Side-chain changes in a nanobody against a sagatoxin-like protein

The target is DELTA-sagatoxin-Srs1a-like isoform X1 from Gadus chalcogrammus.

Target sequence: MRSSVMTVNDGFMPCMVSSAIRPTTLEFDYNTASSCQAETMTDRDSTAETTYNLQQVSNLFDRSCDVEVINSCDSIILSQPQVYLESGRTRVPLPLNIRSKSKGSAKFVKTSGTATGSVCTFTYNLLKEHKKSHKDPNNDQLKLAVMFSVPFDRVLYENLFAIGLFDSKTNCNYDFYKRMYYGSDPRFVRGKGGGSSLQYDGEYVVIQANMSSTGETLMRVEVIDQQKPDSVWF

Starting nanobody, numbered sequentially along the chain: QVQLVESGGGLVQPGGSLRLSCAASGFTFSDYNVNWYRQVPGQGLEWVTSISKDGSTYYADSVKGRFTVSRDNPKSTVSLQMNSLKPEDTGVYYCMAYNDPSGVGAHWGQGTQVTVSS

The predicted pose of the binder on its target:
């Protein structure tokens, strides 16, 4: 059950660098819980004065992903975005449409005052920009899928990302995130941030992506028209 | 109901030793990684050590060589042996159990006080 459990409120922790994400039935059982809630509402990173404390806390809490989505296709619009946030929140939302030969950006950040990461799956429907004749409904049946994980615990986990193409009826939800993070499926490829770029070859488009390895990280996703597969110049 | 309970804190002189314990109940402990943090008075939390579900251990530079973390899955416990304690090791020590990279659904203990003072 995904509904209100993880997204009801930001996770809360006592005045410490920690996740308050014991599910919403959570028991903050020490005096510091009250103090931490006040500090998280004041954006603790912006009010901390000690250099040592800021550096220690900032390194544990600085989790974000700046995403650039580039549409290099001639006649496809990326539209109808869906976002599932496993953790964190959106600071700059995905554009509703990214037209051919244009780009958009978004920024996802950790939930302030919590020991959580920035972990997200988002999708865009691929729509034909110009339909000359009656139409090809099959071309309107795909969606770009992107997953990224900028984990809270950077000792045991690394940045991870995935790209793929799915049927447009696929829901961008918890189960979909779980599939892209933990599963294996020929409709997507997955890799570590800071490693090699990823490429997914679809019938009509190619998706390329890379992601850095830092806690405040950058991710670039590009959608490109597929080269003709029947080109026999080999 | 899910619980993590720390114990074993106390007052000790510099150079002394303490052994902390973190006892878990209400969840499948063997599926979880466990981290120890400490809160130094007037400062935020500091990561101290981790033990993964497969038993791999990791230490902050400030405690490496002095602290040893271990786990006993049948007893659902993690132990932190702290030797050669220094005044800067003073703080409230928390254990935290988690099994997801997002940190969502982590379980936290209530903390146990460690004071290193002559």
């Amino acid at each position: 059950m995904r509904s209100s459990v993880m997204t009801v409120n930001d996770g809360f922790m006592p005045c410490m660098v920690s996740s308050a994400i014991r599910p919403t039935t959570l028991e903050f059982d020490y005096n510091t819980a009250s103090s931490c809630q006040a500090e998280t509402m004041t954006d603790r990173d912006s009010t901390a004065e000690t250099t040592y404390n800021l550096q220690q806390v900032s390194n544990l809490f600085d989790r974000s992903c700046d995403v650039e989505v580039i549409n290099s296709c001639d006649s496809i619009i990326l539209s109808q975005p869906q976002v599932y946030l496993e953790s964190g929140r959106t600071r700059v939302p995905l554009p509703l449409n990214i037209r051919s030969k244009s780009k958009g950006s978004a920024k996802f950040v950790k939930t302030s005052g919590t020991a959580t990461g920035s972990v997200c799956t988002f999708t865009y429907n691929l729509l034909k920009e110009h339909k000359k004749s009656h139409k090809d409904p099959n071309n309107d049946q795909l969606k770009l899928a992107v997953m990224f994980s900028v984990p809270f615990d950077r000792v045991l986990y690394e940045n991870l990302f995935a790209i793929g193409l799915f049927d447009s009826k696929t829901n961008c939800n918890y189960d979909f995130y779980k599939r892209m993070y933990y599963g294996s499926d020929p409709r997507f490829v997955r890799g570590k941030g800071g490693g090699s770029s990823l490429q997914y070859d679809g019938e009509y488009v190619v998706i390329q992506a890379n992601m850095s390895s830092t806690g405040e990280t950058l991710m670039r996703v590009e959608v490109i028209d597929q080269q003709k597969p029947d080109s026999v110049w080999f | 109901q899910v619980q993590l309970v720390e114990s074993g804190g106390g007052l000790v002189q510099p150079g002394g030793s303490l052994r902390l314990s973190c006892a878990a109940s209400g969840f499948t402990f063997s599926d979880y990684n466990v981290n120890w943090y400490r809160q130094v008075p007037g400062q935020g939390l500091e990561w101290v050590t981790s033990i993964s579900k497969d038993g791999s251990t990791y230490y902050a530079d400030s405690v490496k060589g002095r602290f040893t973390v271990s786990r006993d899955n049948p007893k659902s416990t993690v132990s932190l042996q702290m030797n050669s304690l220094k005044p800067e090791d003073t703080g409230v020590y928390y254990c935290m159990a988690y099994n997801d990279p997002s940190g969502v659904g982590a379980h936290w203990g209530q903390g146990t006080q460690v004071t290193v003072s002559s």

All structures and outcomes described here are computed predictions that have not been verified by experiment.

The first candidate carries G105K. In simulations of the complex, it is predicted to bind far more favorably than the starting design, which serves as the initial reference. Gly105, in the binder's CDR3 loop, has no steady target contact, and the lysine only grazes target Tyr174. The nanobody adopts a different pose, so the gain may reflect repositioning more than that light contact. G105K is kept, and this candidate becomes the reference.

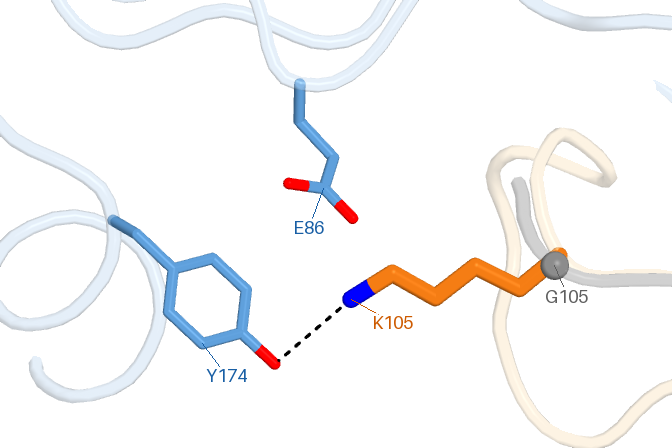
G105K near target Glu86 and Tyr174, with the old binder laid onto the new pose (old side chain gray, new one orange, target residues blue). The close-ups each come from a single predicted structure, whose polar contacts are dashed; the text counts only contacts that most of the models share.

Judged against the reference, D100T is predicted to confer greatly diminished binding. Asp100 in CDR3 lies near the like charge of target Glu86 and makes a backbone hydrogen bond to target Tyr157. Threonine removes the charge, but the pose shifts, the bond disappears and binder Val104 leaves target Thr116. These losses plausibly outweigh any relief from repulsion.

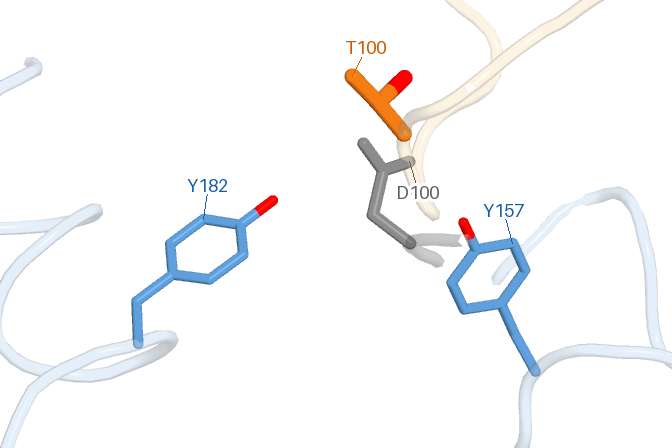
D100T with target Tyr157 and Tyr182.

The computed effect of Y58R+A106N+H107T on binding is strongly detrimental. Tyr58 in CDR2 rests against target Val155 and Leu156. In the new pose, arginine keeps Val155 and hydrogen-bonds to its backbone but gives up Leu156. In CDR3, Asn106 gains a bond to the backbone of target Ala115, while position 107 still has no steady contact. Lost hydrophobic packing may matter, but the three effects cannot be separated.

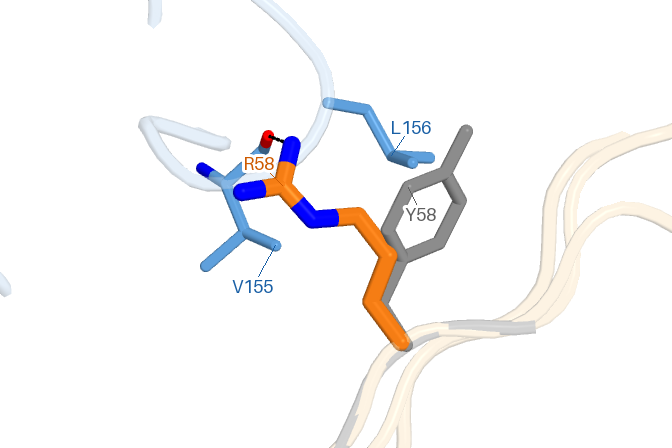
Y58R with target Val155 and Leu156, the old binder overlaid on the new pose.

If A106P were made, binding would be expected to be severely compromised. Binder Ala106 has no regular partner on the target, yet with proline the model cannot place the nanobody reliably. The contacts do not explain this, though proline may restrict the backbone at the base of CDR3.

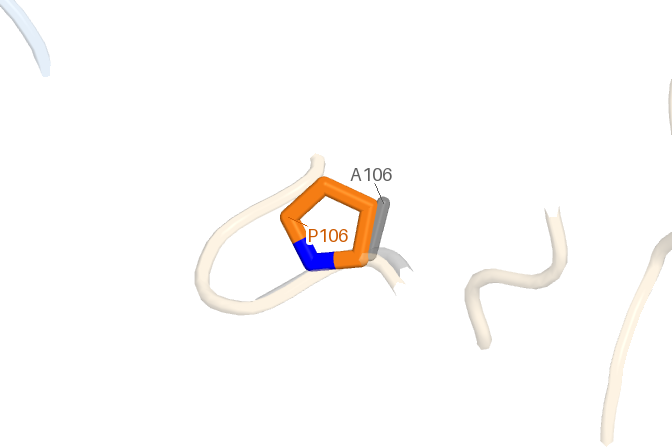
A106P on the reference pose, with no target residue close enough to draw.

The N35D+Y58F+A106F form is predicted to perform far worse than the reference. Binder Asn35 hydrogen-bonds to target Asp153, so an aspartate there could bring two negative charges together. Phenylalanine preserves the ring at binder position 58 and adds bulk at 106. No dependable pose emerges, leaving repulsion as only one possible cause.

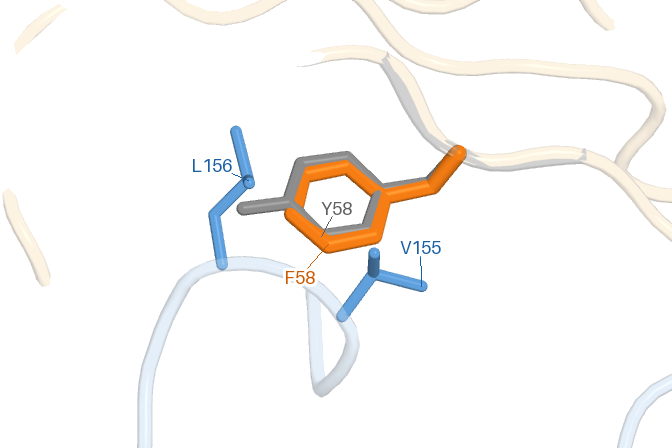
Y58F on the reference pose, with target Val155 and Leu156.

Against the target, the D54G+Y98D+D100T variant performs better than the reference in the model. Position 54 in CDR2 makes no steady contact before or after. Tyr98 in CDR3 hydrogen-bonds to target Asp153 and packs against it and Tyr157, whereas Asp98 only brushes Tyr157. As the pose shifts, binder Asn35 loses its bond to Asp153 and binder Ser52 loosens from target Leu156. This time, however, Thr100 keeps the backbone bond to Tyr157 while shedding the charge near target Glu86. That may help, although no single change can be credited. A change that is harmful alone can thus belong to a favorable combination, and all three enter the reference.

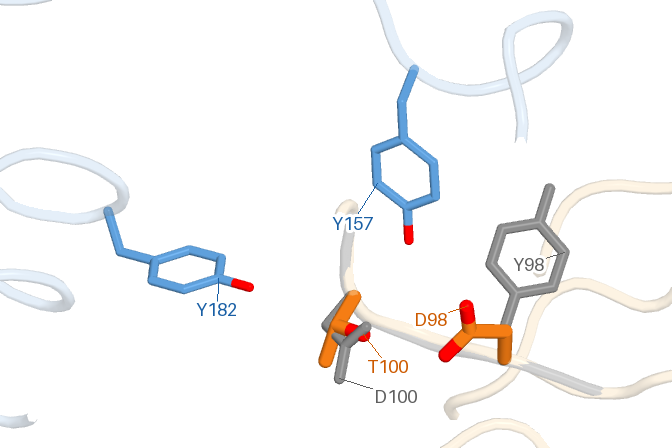
D100T and Y98D with target Tyr157 and Tyr182, the old binder overlaid on the new pose.

The G103S variant is predicted to bind more favorably than the reference. Gly103 in CDR3 lightly touches target Ala115 and Thr116, and serine extends that touch to Phe152 and Asp153. The pose shifts, bringing framework Tyr94 onto target Pro14 and breaking the hydrogen bond from binder Asn33 to target Tyr157. A small side chain may fit usefully between these target loops. G103S is carried forward.

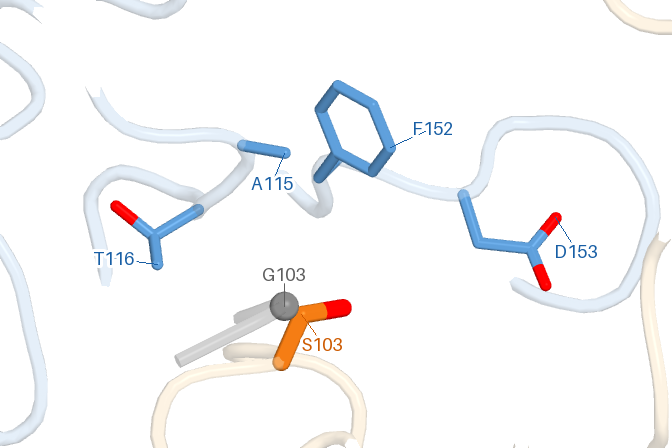
G103S with target Ala115, Thr116, Phe152 and Asp153.

Compared with this reference, S50A+S52I+S102Y confers much weaker predicted binding. The CDR2 serines make only glancing contacts, Ser50 with target Val155 and Leu156, and Ser52 with Leu156. Ser102 in CDR3 is more closely engaged, pairing its backbone with that of target Gly117 and resting on Val119. The candidate has no reliable pose. Tyrosine may be too large for this site, though the CDR2 changes could also contribute.

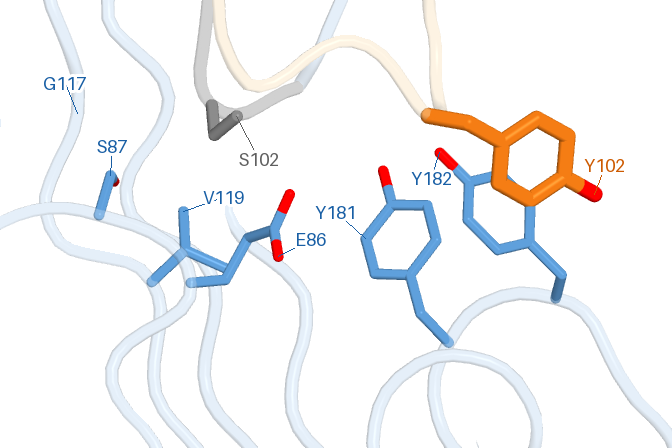
S102Y on the reference pose, with target Glu86, Ser87, Gly117, Val119, Tyr181 and Tyr182.

The modelled effect of Y58H+S102A+S103G on binding is strongly unfavorable. Binder His58 still covers target Val155 and Leu156, and Ala102 retains the contacts with target Gly117 and Val119. Restoring Gly103 gives up the light touch on target Phe152 and Asp153. In the shifted pose, binder Asn33 regains its hydrogen bond, but binder Asp98 approaches the like charge of Asp153. That repulsion and the reversal of a helpful change are both plausible costs.

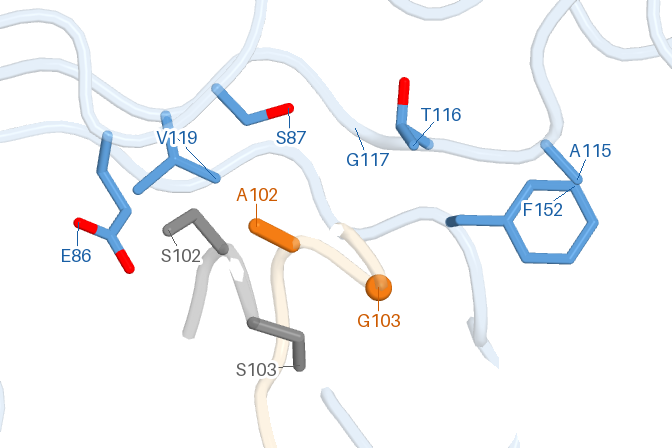
S102A and S103G with target residues including Ala115, Thr116, Gly117, Val119 and Phe152.

With Y58L+P101G+S102D, binding would be expected to suffer greatly. Pro101 in CDR3 sits against target Tyr157 and Tyr181, and glycine removes both its packing surface and its rigidity. The binder also loses the aromatic ring at 58 and gains a charge at 102. The model finds no convincing complex, so the loss cannot be apportioned.

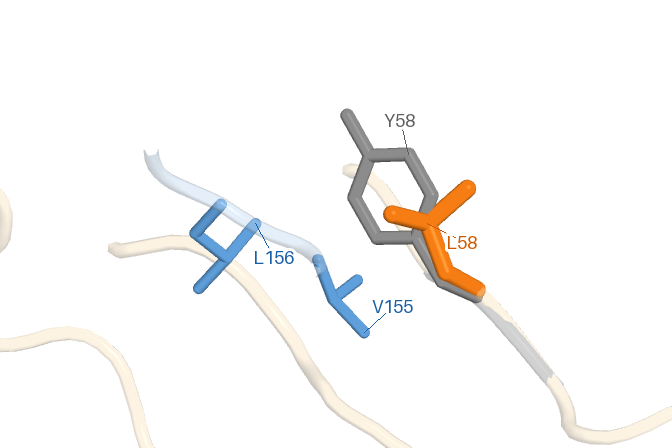
Y58L on the reference pose, with target Val155 and Leu156.

The S102K form is computed to perform far worse than the reference, and its placement is uncertain. Here binder position 102 is tested alone. A backbone hydrogen bond to target Gly117 requires a close approach, which a long, charged lysine may obstruct even with the oppositely charged target Glu86 nearby.

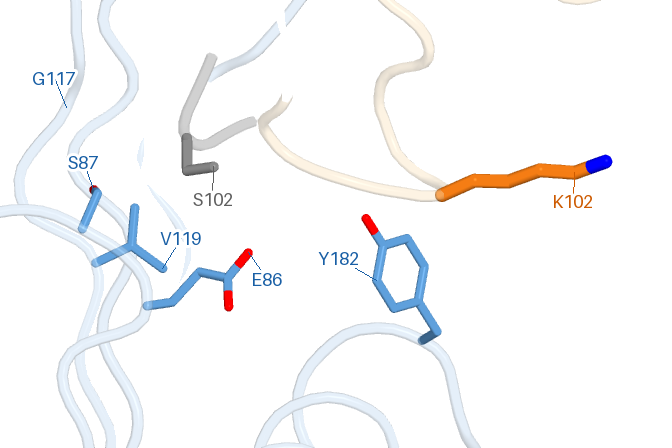
S102K on the reference pose, with target Glu86, Ser87, Gly117, Val119 and Tyr182.

Against the target, the S103E variant is predicted to fall far below the reference. Where binder Ser103 touches lightly, glutamate packs against target Thr116 and Phe152 and hydrogen-bonds to the backbone of Phe152 and Asp153. The shifted pose also adds bonds from binder Asn33 and Ser102 to target Tyr157 and Glu86, respectively, while binder Tyr94 leaves target Pro14. These mostly richer contacts do not explain the result. One possibility is the cost of stripping water from a carboxylate beside the acidic Asp153.

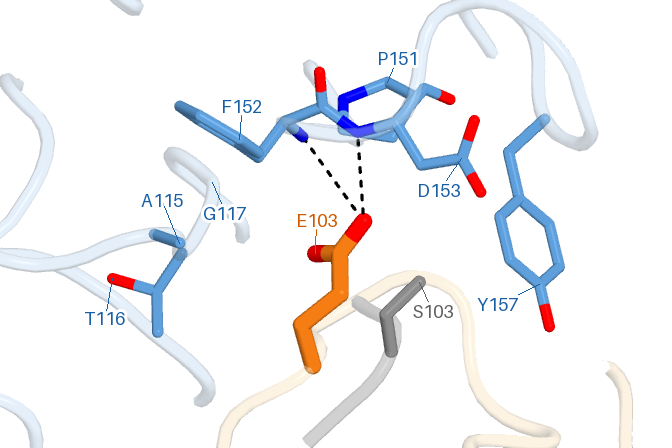
S103E with target residues including Thr116, Phe152 and Asp153.

In simulations of the complex, the N33F variant is predicted to bind far less favorably than the reference. Asn33 in CDR1 lies against target Leu156, and phenylalanine reaches Asp153 and Tyr157 as well. The nanobody takes a different pose, however, suggesting that the ring finds room at the expense of the overall fit.

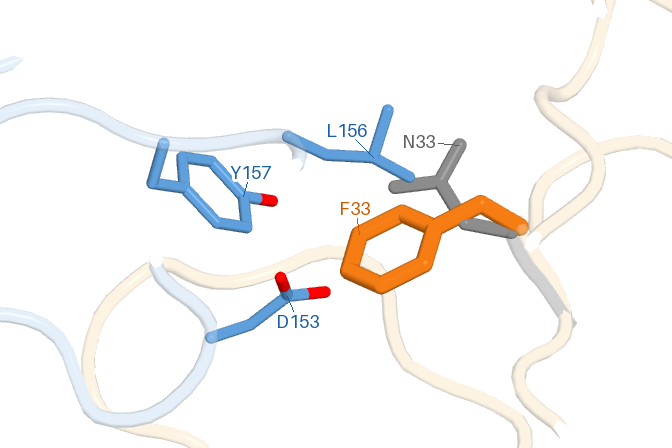
N33F with target Asp153, Leu156 and Tyr157, the old binder overlaid on the new pose.

Judged against the reference, S102Y alone sharply diminishes predicted binding. Replacing the serine that meets target Gly117 and Val119 again leaves no trustworthy pose. The tyrosine is therefore enough to do harm without the CDR2 changes, probably through crowding.

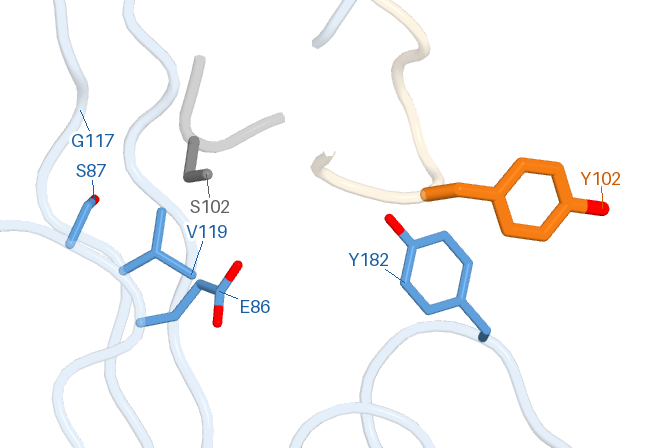
S102Y on the reference pose, with target Glu86, Ser87, Gly117, Val119 and Tyr182.

The predicted effect of P101V on binding is highly detrimental. Valine is also compact and nonpolar, yet the model cannot settle on a complex. Binder Pro101 probably supplies more than hydrophobic surface, since its ring can both shape CDR3 and lie against the aromatic rings of target Tyr157 and Tyr181.

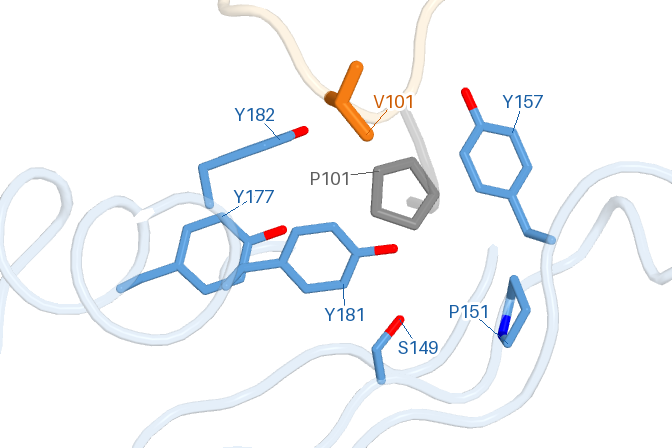
P101V on the reference pose, with target residues including Pro151, Tyr157, Tyr177 and Tyr181.

If S102D were made alone, binding would be expected to be much weaker than that of the reference. The aspartate keeps the serine's contacts with target Gly117 and Val119 and adds Ser87, but it sits near the negative charge of target Glu86. The pose shifts, separating framework Tyr94 and Trp108 from target Pro14 and Ala115, respectively. Repulsion and lost packing offer a reasonable explanation.

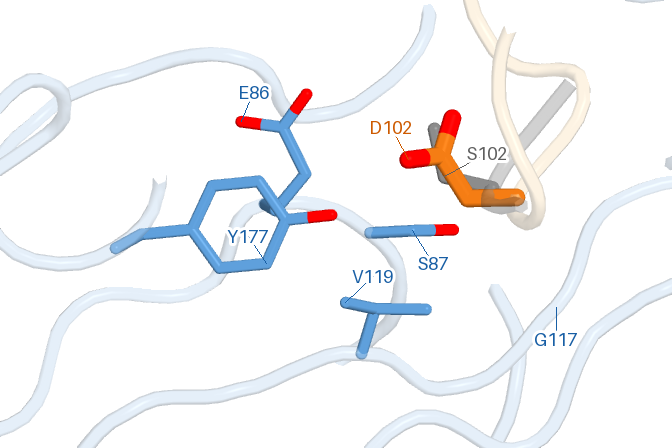
S102D with target Glu86, Ser87, Gly117, Val119 and Tyr177, the old binder overlaid on the new pose.

The S52L+T100Y+S102H form performs far worse than the reference in the model. It enlarges three binder residues: Ser52 beside target Leu156, Thr100 with its backbone bond to target Tyr157, and Ser102 at target Gly117. No reliable pose results. Crowding at 102 would fit the earlier candidates, but it is not isolated here.

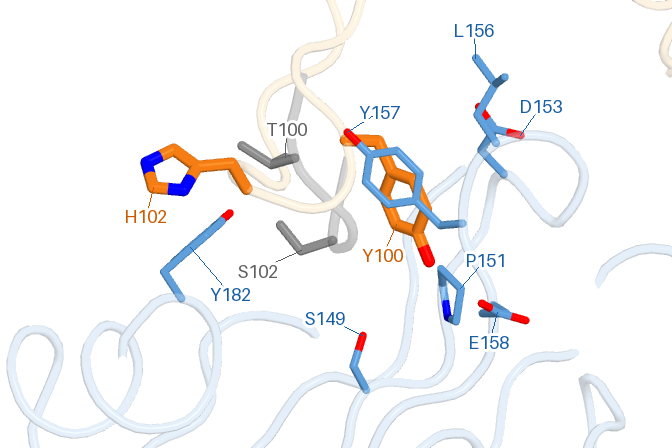
T100Y and S102H on the reference pose, with target residues including Asp153, Leu156, Tyr157 and Tyr182.

The best design overall carries D54G+Y98D+D100T+G103S+G105K. Its interface is modelled with confidence, and its predicted binding is far better than that of the starting nanobody.

Final sequence: QVQLVESGGGLVQPGGSLRLSCAASGFTFSDYNVNWYRQVPGQGLEWVTSISKGGSTYYADSVKGRFTVSRDNPKSTVSLQMNSLKPEDTGVYYCMADNTPSSVKAHWGQGTQVTVSS

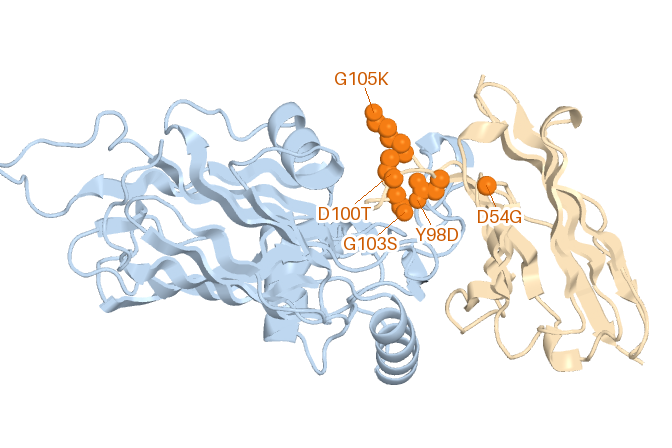
The final complex, with the target pale blue, the binder pale orange and the side chains that differ from the start as orange spheres.

The predictions favor a binder whose CDR3 approaches closely enough to bond through its backbone, with Asn99 and Thr100 meeting target Tyr157 and Ser102 meeting target Gly117. Proline is preferred at 101, against target Tyr157 and Tyr181, and small, uncharged serines at 102 and 103. Lysine at 105 is favored despite little direct contact, while Thr100 is supported only in combination with Gly54 and Asp98.

Largely nonpolar packing surrounds this loop. Binder Asn33, Trp47 and Tyr58 cover the target's Val155 and Leu156 patch, and binder Tyr37 and Met96 meet target Phe152. Binder Val104 rests on target Ser87 and Thr116, while framework Tyr94 and Trp108 together engage target Met13, Pro14 and Ala115. The predictions favor preserving these contacts and avoiding bulky or charged residues at 102, glutamate at 103, phenylalanine at 33, proline at 106 and the loss of proline at 101.